# Shaping a nanobody against acyl carrier protein

An aspartate on a short strand near the start of the target, acyl carrier protein, offers a binder both its backbone and its negative charge. The starting nanobody meets both. Structures and outcomes here are all computed predictions, not measurements of binding.

Target sequence: MSETDVVVSPAEIPDLVCTLVRLVAPQKVDKVTPDLRLIGDLGFHSLALAELGFTIEDLFKLEAMTPEVAMSLERVEDIVRLIGGHVEDGSISLPDTFEVNSICARYGASWPAQG

Starting nanobody: QVQLQESGGGLVQPGGSLRLSCAASGSTSSILSMGWYRQAPGKQREQVATIFRKGRTNYADSVKGRFTISRDNAKNTVYLQMNSLKPEDTAVYYCNAYVRAPGDRRLRSWGQGTQVTVSS

Predicted starting complex, target first:
């Protein structure tokens, strides 16, 4: 085990979130961008939203979202903003690439998608 | 740089308890969180517990209710109290520190590990 591992940088959070959303989304689109709506554009319904939420919480070591917070997440960018707030106040541990790819592999994918 | 030194591992019977310690030295003001990961033979490493600078904790589901992470800020030391130990908890336990680095970068530093063996 190395003394220091490469971890996701704060600047990479938007791309990581878009990737996770694409993997879980019921509606297949060529590219997920931060401005897309979870329900209206990507077809998320309650089961898919729950799966996405558990994935985000597990990966970023977050507490379960309150219903109020969960209902405020309309677009992909709202998730990015939520995570970014935790980064700013130091209340999050960003994953290393091994942790990210353990999740992505369940969907037959990797992150970054091309490297 | 941050250096981490684990201690407290050992052999214990099922149902027993151990307390792990991890002392941090060096650039400790840059630490955002500290915690524990573990790796059993033939398995991937997994997060066990994390304590953040402001005191929030996070635990793996498999250890909730049995393990408690705590911190002594004066000593820059975190502890993992492990109760109701099971053979499945057998692993090398690694302390880690999540560290702010120049240029808005993040790094993770690791200790060398301490063996915990729960024999039945």
């Amino acid at each position: 085990m190395s003394e220091t591992d490469v971890v996701v940088s704060p600047a990479e959070i938007p791309d990581l979130v878009c990737t996770l959303v694409r993997l879980v989304a019921p509606q297949k689109v060529d590219k997920v961008t931060p401005d897309l709506r979870l329900i209206g554009d990507l077809g998320f319904h309650s089961l898919a939203l729950a799966e996405l939420g558990f994935t985000i919480e597990d990966l970023f070591k977050l507490e379960a979202m309150t219903p109020e917070v969960a209902m405020s997440l309309e677009r992909v960018e709202d998730i990015v903003r939520l995570i970014g707030g935790h980064v700013e106040d130091g209340s999050i541990s960003l994953p290393d690439t091994f942790e990210v790819n353990s999740i992505c592999a369940r969907y037959g994918a990797s992150w970054p998608a091309q490297g | 740089q941050v250096q981490l030194q684990e201690s407290g591992g050992g052999l214990v019977q099922p149902g027993g308890s151990l307390r792990l310690s991890c002392a941090a030295s060096g650039s400790t003001s840059s630490i955002l969180s500290m915690g524990w990961y573990r790796q059993a033979p033939g398995k991937q490493r997994e997060q066990v517990a994390t304590i953040f600078r402001k005191g929030r904790t996070n635990y793996a589901d498999s250890v909730k209710g049995r393990f408690t992470i705590s911190r002594d800020n004066a000593k820059n030391t975190v502890y993992l109290q492990m109760n109701s130990l099971k053979p499945e908890d057998t692993a090398v336990y690694y302390c880690n520190a999540y560290v702010r680095a120049p240029g808005d970068r993040r790094l993770r530093s690791w200790g060398q590990g301490t063996q915990v063996t729960v024999s039945s």

Numbering runs sequentially along each chain, not by an antibody scheme. Every substitution is made in the nanobody, on the running best, which is initially the starting design.

## 1. Leu107Phe

Leu107 in CDR3 rests against target Thr4. What does the larger side chain of Leu107Phe do?

The prediction is essentially unchanged, so leucine stays. The ring keeps Thr4 and reaches target Val6, but that extra packing appears to add little.

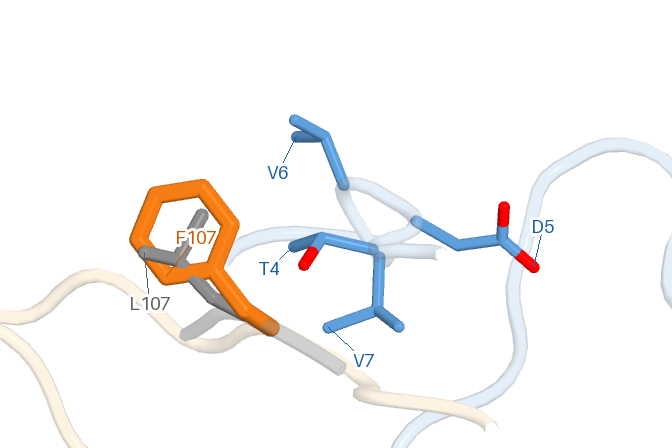
Leu107Phe, with the old side chain gray, the new one orange and target residues Thr4 to Val7 blue. Only one of the repeated predictions is pictured each time, with dashes for its possible hydrogen bonds; the text counts only contacts that most of the models share.

## 2. Tyr98Phe

The nanobody's Tyr98, in CDR3, packs against target Ser93 and Leu94 and hydrogen-bonds to the Leu94 backbone. How does Tyr98Phe fare without the hydroxyl?

It comes out ahead in the prediction and becomes the running best. The hydrogen bond disappears, while the ring keeps both neighbours and adds target Val7. This largely nonpolar patch probably suits a plain aromatic ring.

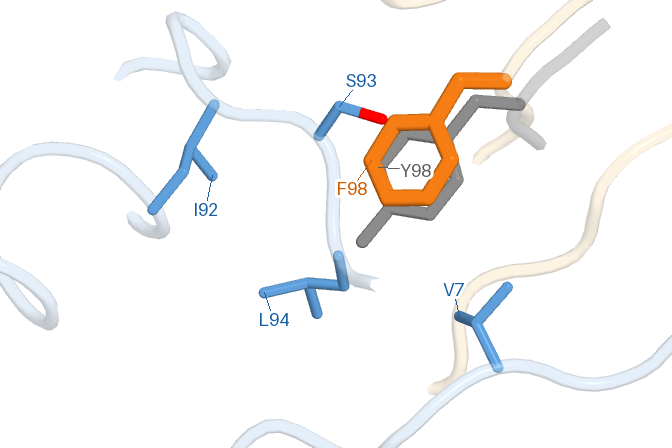
Tyr98Phe beside target Val7, Ser93 and Leu94.

## 3. Arg108Ile

Arg108 in CDR3 forms salt bridges with target Asp5, Asp96 and Glu99, lies against Val7 and pairs backbones with Asp5. What happens with Arg108Ile?

The modelled interface deteriorates sharply, and no reliable pose emerges. Isoleucine is uncharged, so it presumably leaves the acidic cluster without a partner.

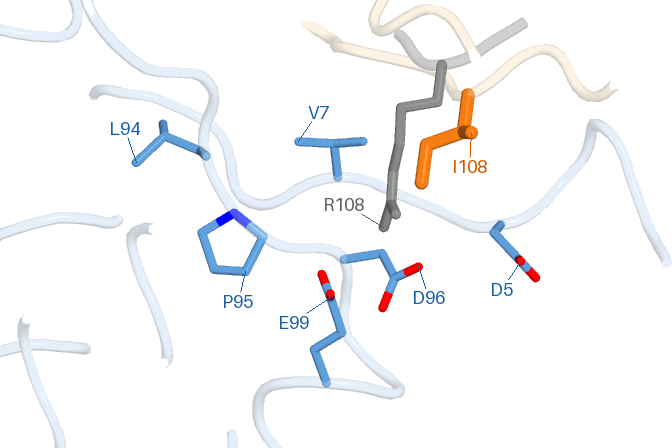
Arg108Ile with target Asp5, Val7, Asp96 and Glu99.

## 4. Arg106Ile

Arg106, also in CDR3, leans on target Leu94. What does Arg106Ile bring here?

The mutant comes out far ahead in the prediction and is the new running best. Isoleucine keeps the Leu94 contact, and the nanobody's Arg100 gains a hydrogen bond to the backbone of target Val87. A compact hydrophobic side chain likely fits beside leucine better than a long, charged one.

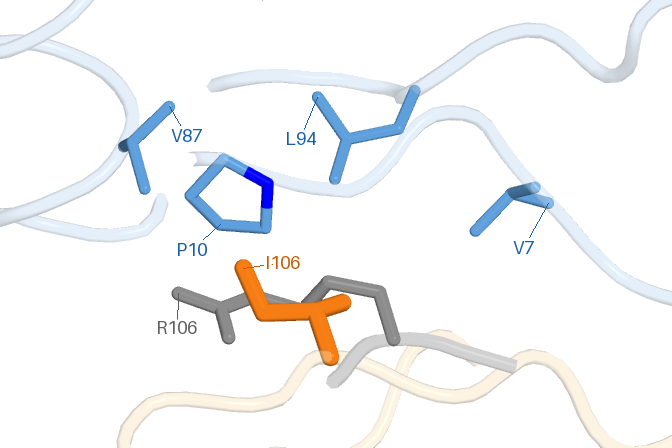
Arg106Ile near target Pro10, Val87 and Leu94.

## 5. Arg100Tyr

Arg100 in CDR3 hydrogen-bonds to the backbone of target Val87 and Glu88, in a helix. How does Arg100Tyr compare?

It falls behind in the prediction. Tyrosine holds only the Val87 bond, perhaps because a hydroxyl cannot span neighbouring carbonyls as arginine's tip can.

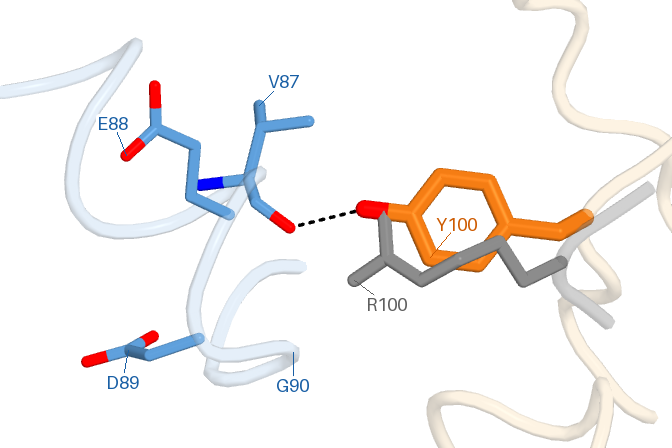
Arg100Tyr alongside target Val87 and Glu88.

## 6. Asp104Met

Asp104 in CDR3 only grazes target Pro10. Does Asp104Met make a difference?

The modelled interface deteriorates, so aspartate stays. Methionine is just as distant from Pro10, and the contacts do not explain the loss.

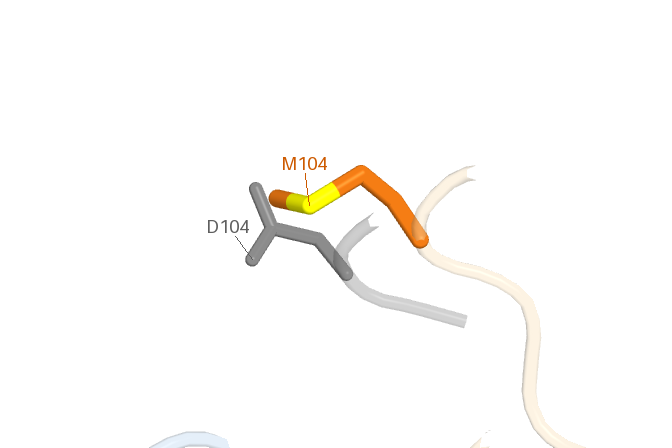
Asp104Met, with no target residue near enough to draw.

## 7. Phe98Ile

The nanobody's Phe98 covers target Val7, Ser93 and Leu94. What follows from Phe98Ile, which is still hydrophobic?

This mutant lands far behind in the prediction, without a dependable pose. A shorter, branched side chain probably cannot fill the space the ring occupies.

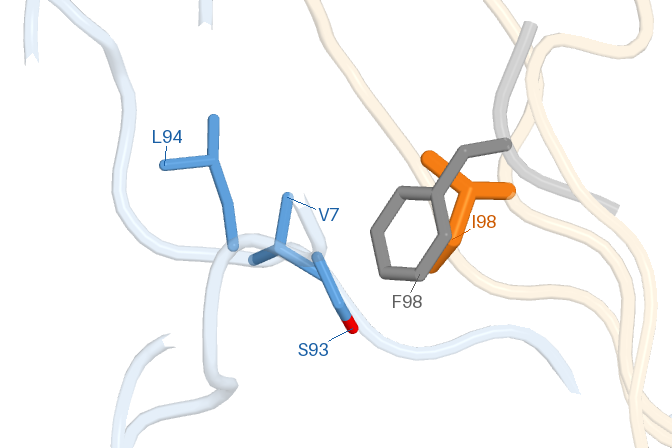
Phe98Ile facing target Val7, Ser93 and Leu94.

## 8. Arg108Tyr

Arg108 bridges target Asp5, Asp96 and Glu99 and touches Val7. How does the long side chain of Arg108Tyr serve?

The modelled interface deteriorates severely, leaving the pose uncertain. Tyrosine can donate a hydrogen bond, but that seems no replacement for these salt bridges.

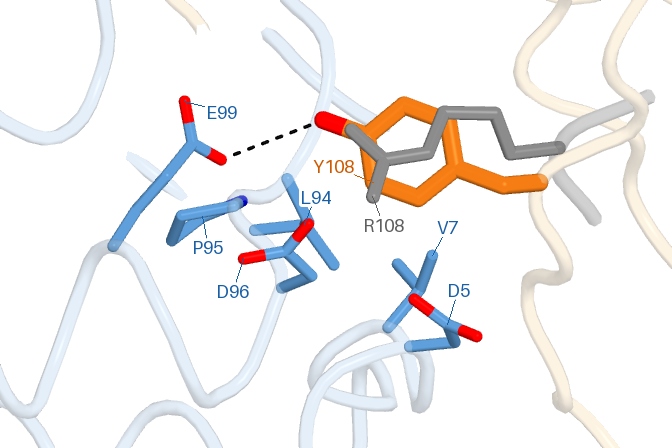
Arg108Tyr among target Asp5, Asp96 and Glu99.

## 9. Arg108Ala

What if Arg108Ala trims the side chain facing those same target acids to a methyl group?

The prediction puts it far behind, with no trustworthy pose. Alanine is unlikely to clash, which suggests the trouble is the loss of arginine's interactions.

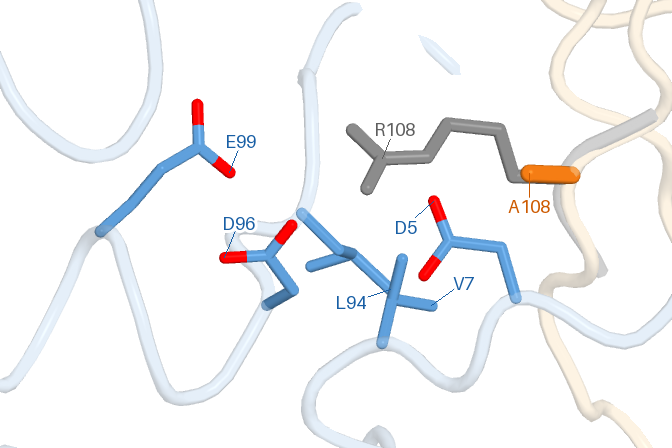
Arg108Ala laid onto the earlier design's pose, near target Asp5, Asp96 and Glu99.

## 10. Arg108Lys

Arg108Lys keeps a positive charge opposite target Asp5, Asp96 and Glu99. Where does that leave the design?

It too comes out far behind in the prediction, and its placement is unresolved. Charge alone appears insufficient: arginine's broad guanidinium group can engage several carboxylates more readily than lysine's amine.

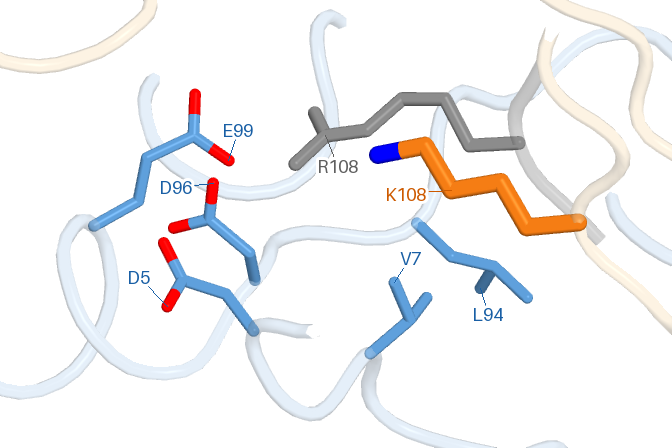
Arg108Lys with target Asp5, Asp96 and Glu99.

## 11. Arg108His

Arg108His offers a nitrogen-bearing ring to the target acids that arginine bridges. What is the result?

The modelled interface deteriorates greatly, and no convincing pose is found. Histidine is shorter and mostly neutral, so it probably lacks both reach and charge.

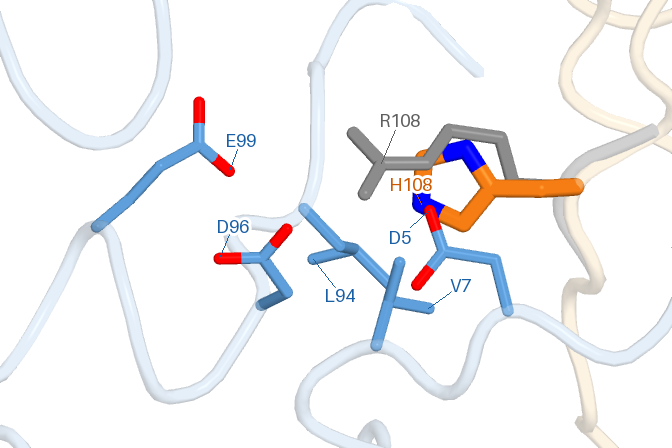
Arg108His laid onto the earlier design's pose, beside target Asp5, Asp96 and Glu99.

## 12. Asn58Leu

Asn58 in CDR2 sits against target Lys61. How does the similarly sized but nonpolar Asn58Leu behave?

It drops far behind in the prediction. Leucine still touches Lys61, but the nanobody's Tyr37 loses its hydrogen bond to target Glu99, and its Trp110 stops packing on target Asp5. Those distant losses may reflect a subtle shift of the whole binder.

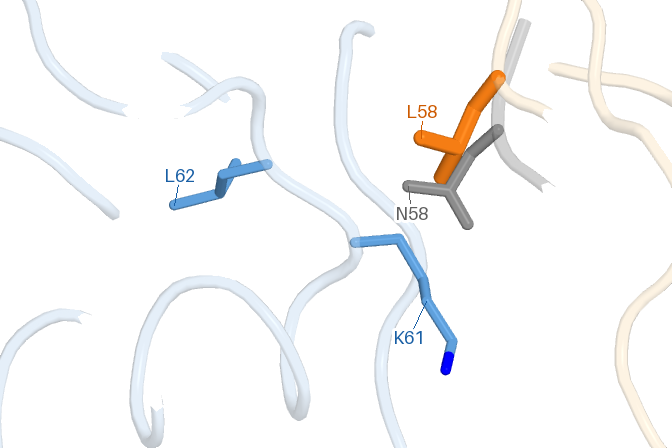
Asn58Leu next to target Lys61 and Leu62.

## 13. Arg100Phe

Arg100 bonds to the backbone of target Val87 and Glu88. What does Arg100Phe do there?

The modelled interface deteriorates markedly. Phenylalanine finds no lasting contact with the target. Arginine, tyrosine and phenylalanine thus fall in the order of their ability to donate hydrogen bonds, the likely requirement here.

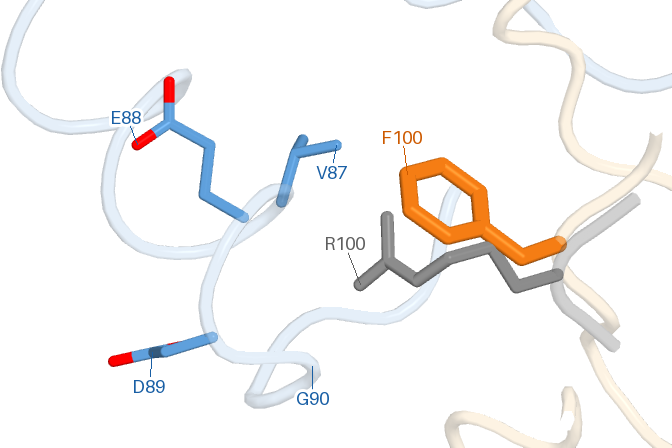
Arg100Phe near target Val87 and Glu88.

## 14. Leu32Met

Leu32 in CDR1 lies over target Gly90. How does the unbranched Leu32Met compare?

The modelled interface improves, and this mutant becomes the running best. The contact is still Gly90, so no new partner explains the gain. Flexible methionine may settle more comfortably against the loop.

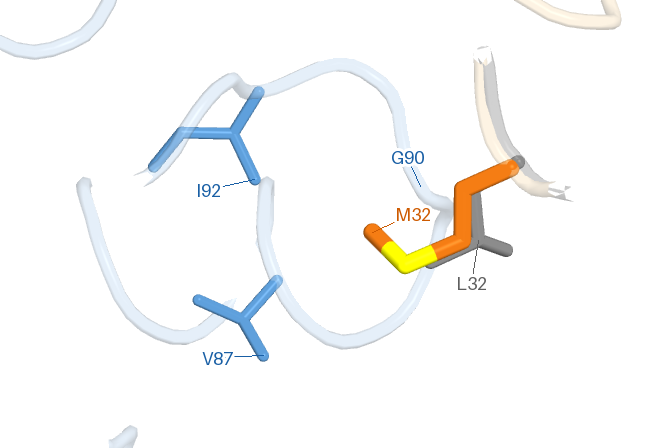
Leu32Met with target Val87, Gly90 and Ile92.

## 15. Phe98Val

The nanobody's Phe98 still spans target Val7, Ser93 and Leu94. What comes of Phe98Val?

The mutant trails far behind in the prediction. Valine merely brushes Ser93, and the nanobody's Arg108 loses its salt bridge to target Asp5. As with isoleucine, hydrophobicity without the ring's reach seems inadequate.

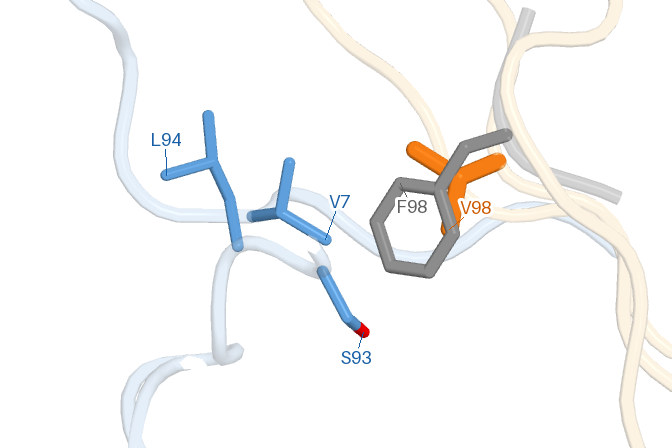
Phe98Val opposite target Val7, Ser93 and Leu94.

## 16. Arg108Thr

Arg108 pairs backbones with target Asp5 and bridges the acidic cluster. How does Arg108Thr, with a residue common in strands, perform?

The modelled interface deteriorates steeply, with no settled pose. A taste for strands apparently cannot make up for the missing salt bridges.

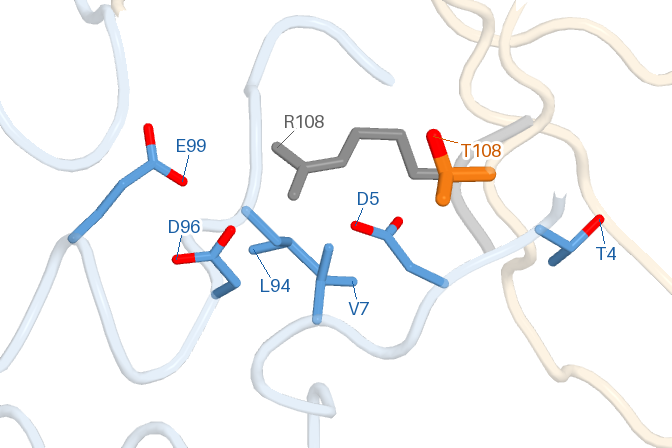
Arg108Thr laid onto the earlier design's pose, by target Asp5, Asp96 and Glu99.

## 17. Ile106Arg

Ile106 now packs against target Pro10 and Leu94. What happens when Ile106Arg restores the original residue?

It comes out far behind in the prediction, although arginine keeps both contacts and adds a salt bridge to target Glu88. The nanobody's Phe98 loses target Val7, and its Arg100 loses target Val87. Isoleucine may therefore help partly by letting its neighbours sit well.

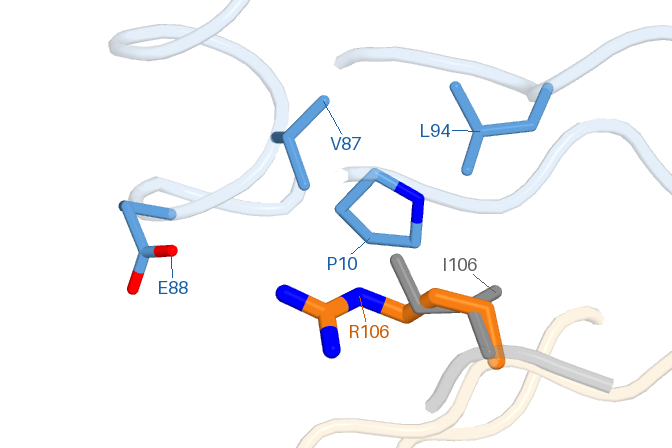
Ile106Arg among target Pro10, Glu88 and Leu94.

## 18. Phe52Ile

Phe52 in CDR2 rests on target Ser91 and Ile92. What does Phe52Ile change?

The modelled interface deteriorates heavily. Isoleucine touches Gly90 and Ser91 but misses Ile92, and the nanobody's Arg56 loses its hold on target Lys61 and Leu62. The flat ring probably helps seat CDR2 against the target's loops.

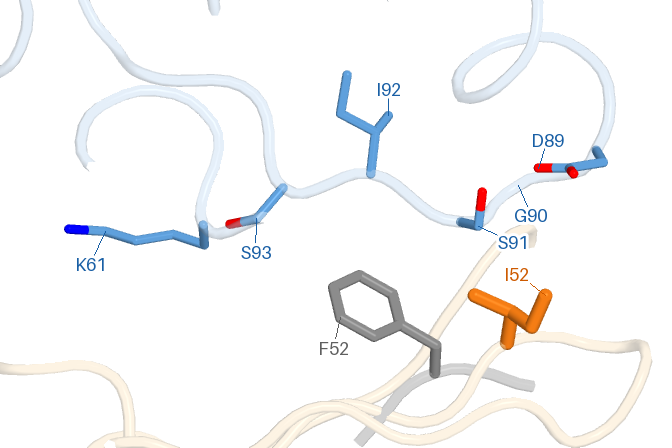
Phe52Ile over target Gly90, Ser91 and Ile92.

## 19. Arg108Asp

Arg108Asp reverses the charge that pairs with target Asp5, Asp96 and Glu99. How does the complex respond?

The mutant ends up far behind in the prediction. The nanobody adopts a different pose, with the aspartate only skimming target Ala11. Repulsion from the acidic cluster is a plausible cause.

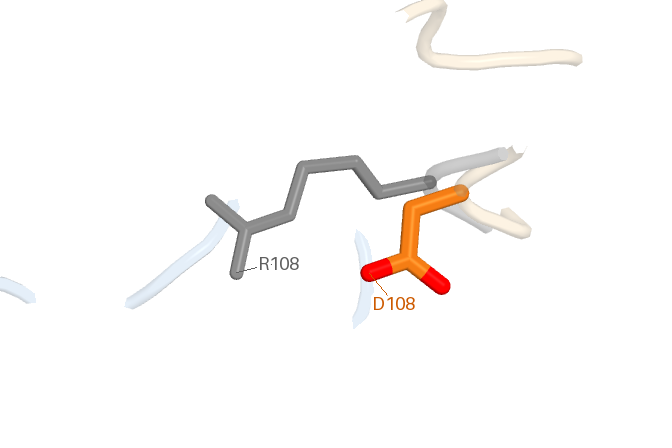
Arg108Asp, with the old binder laid onto the new pose and no target residue close enough to draw.

## What this target wants

The overall best carries Leu32Met/Tyr98Phe/Arg106Ile. It comes out far ahead of the start in the prediction, with a confidently modelled interface.

Final nanobody: QVQLQESGGGLVQPGGSLRLSCAASGSTSSIMSMGWYRQAPGKQREQVATIFRKGRTNYADSVKGRFTISRDNAKNTVYLQMNSLKPEDTAVYYCNAFVRAPGDRILRSWGQGTQVTVSS

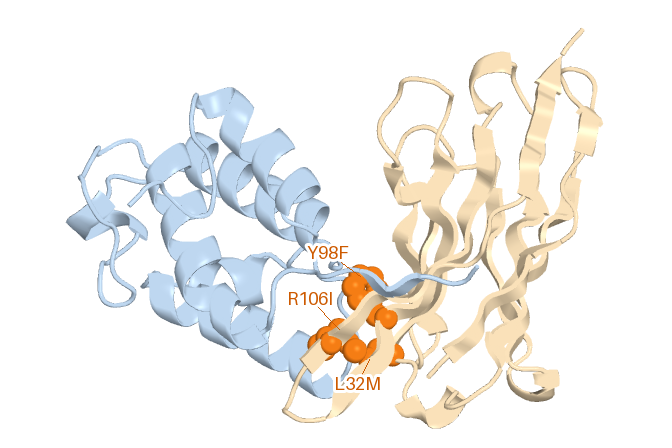
The final complex, with the target pale blue, the nanobody pale orange and the side chains changed from the start as orange spheres.

The predictions favor arginine at nanobody position 108, facing target Asp5, Asp96 and Glu99. Every replacement tried, even lysine, falls far behind. Beside it, they favor phenylalanine at 98 over target Val7, Ser93 and Leu94, and hydrophobic isoleucine at 106 against target Pro10 and Leu94.

Along the target's stretch from Val87 to Ile92, they favor a hydrogen-bond donor at nanobody position 100, with arginine the best tried, an aromatic ring at 52 and methionine at 32. Asn58 and Asp104 are best kept, for less clear reasons, while 107 accepts leucine or phenylalanine. The nanobody's Tyr37, Arg56 and Trp110 also supply hydrogen bonds, though none is tested by substitution.

The predictions argue against trading the rings at 52 and 98 for smaller branched side chains, placing nonpolar residues at 58 or 100, or returning arginine to 106, where even an added salt bridge does not pay its way.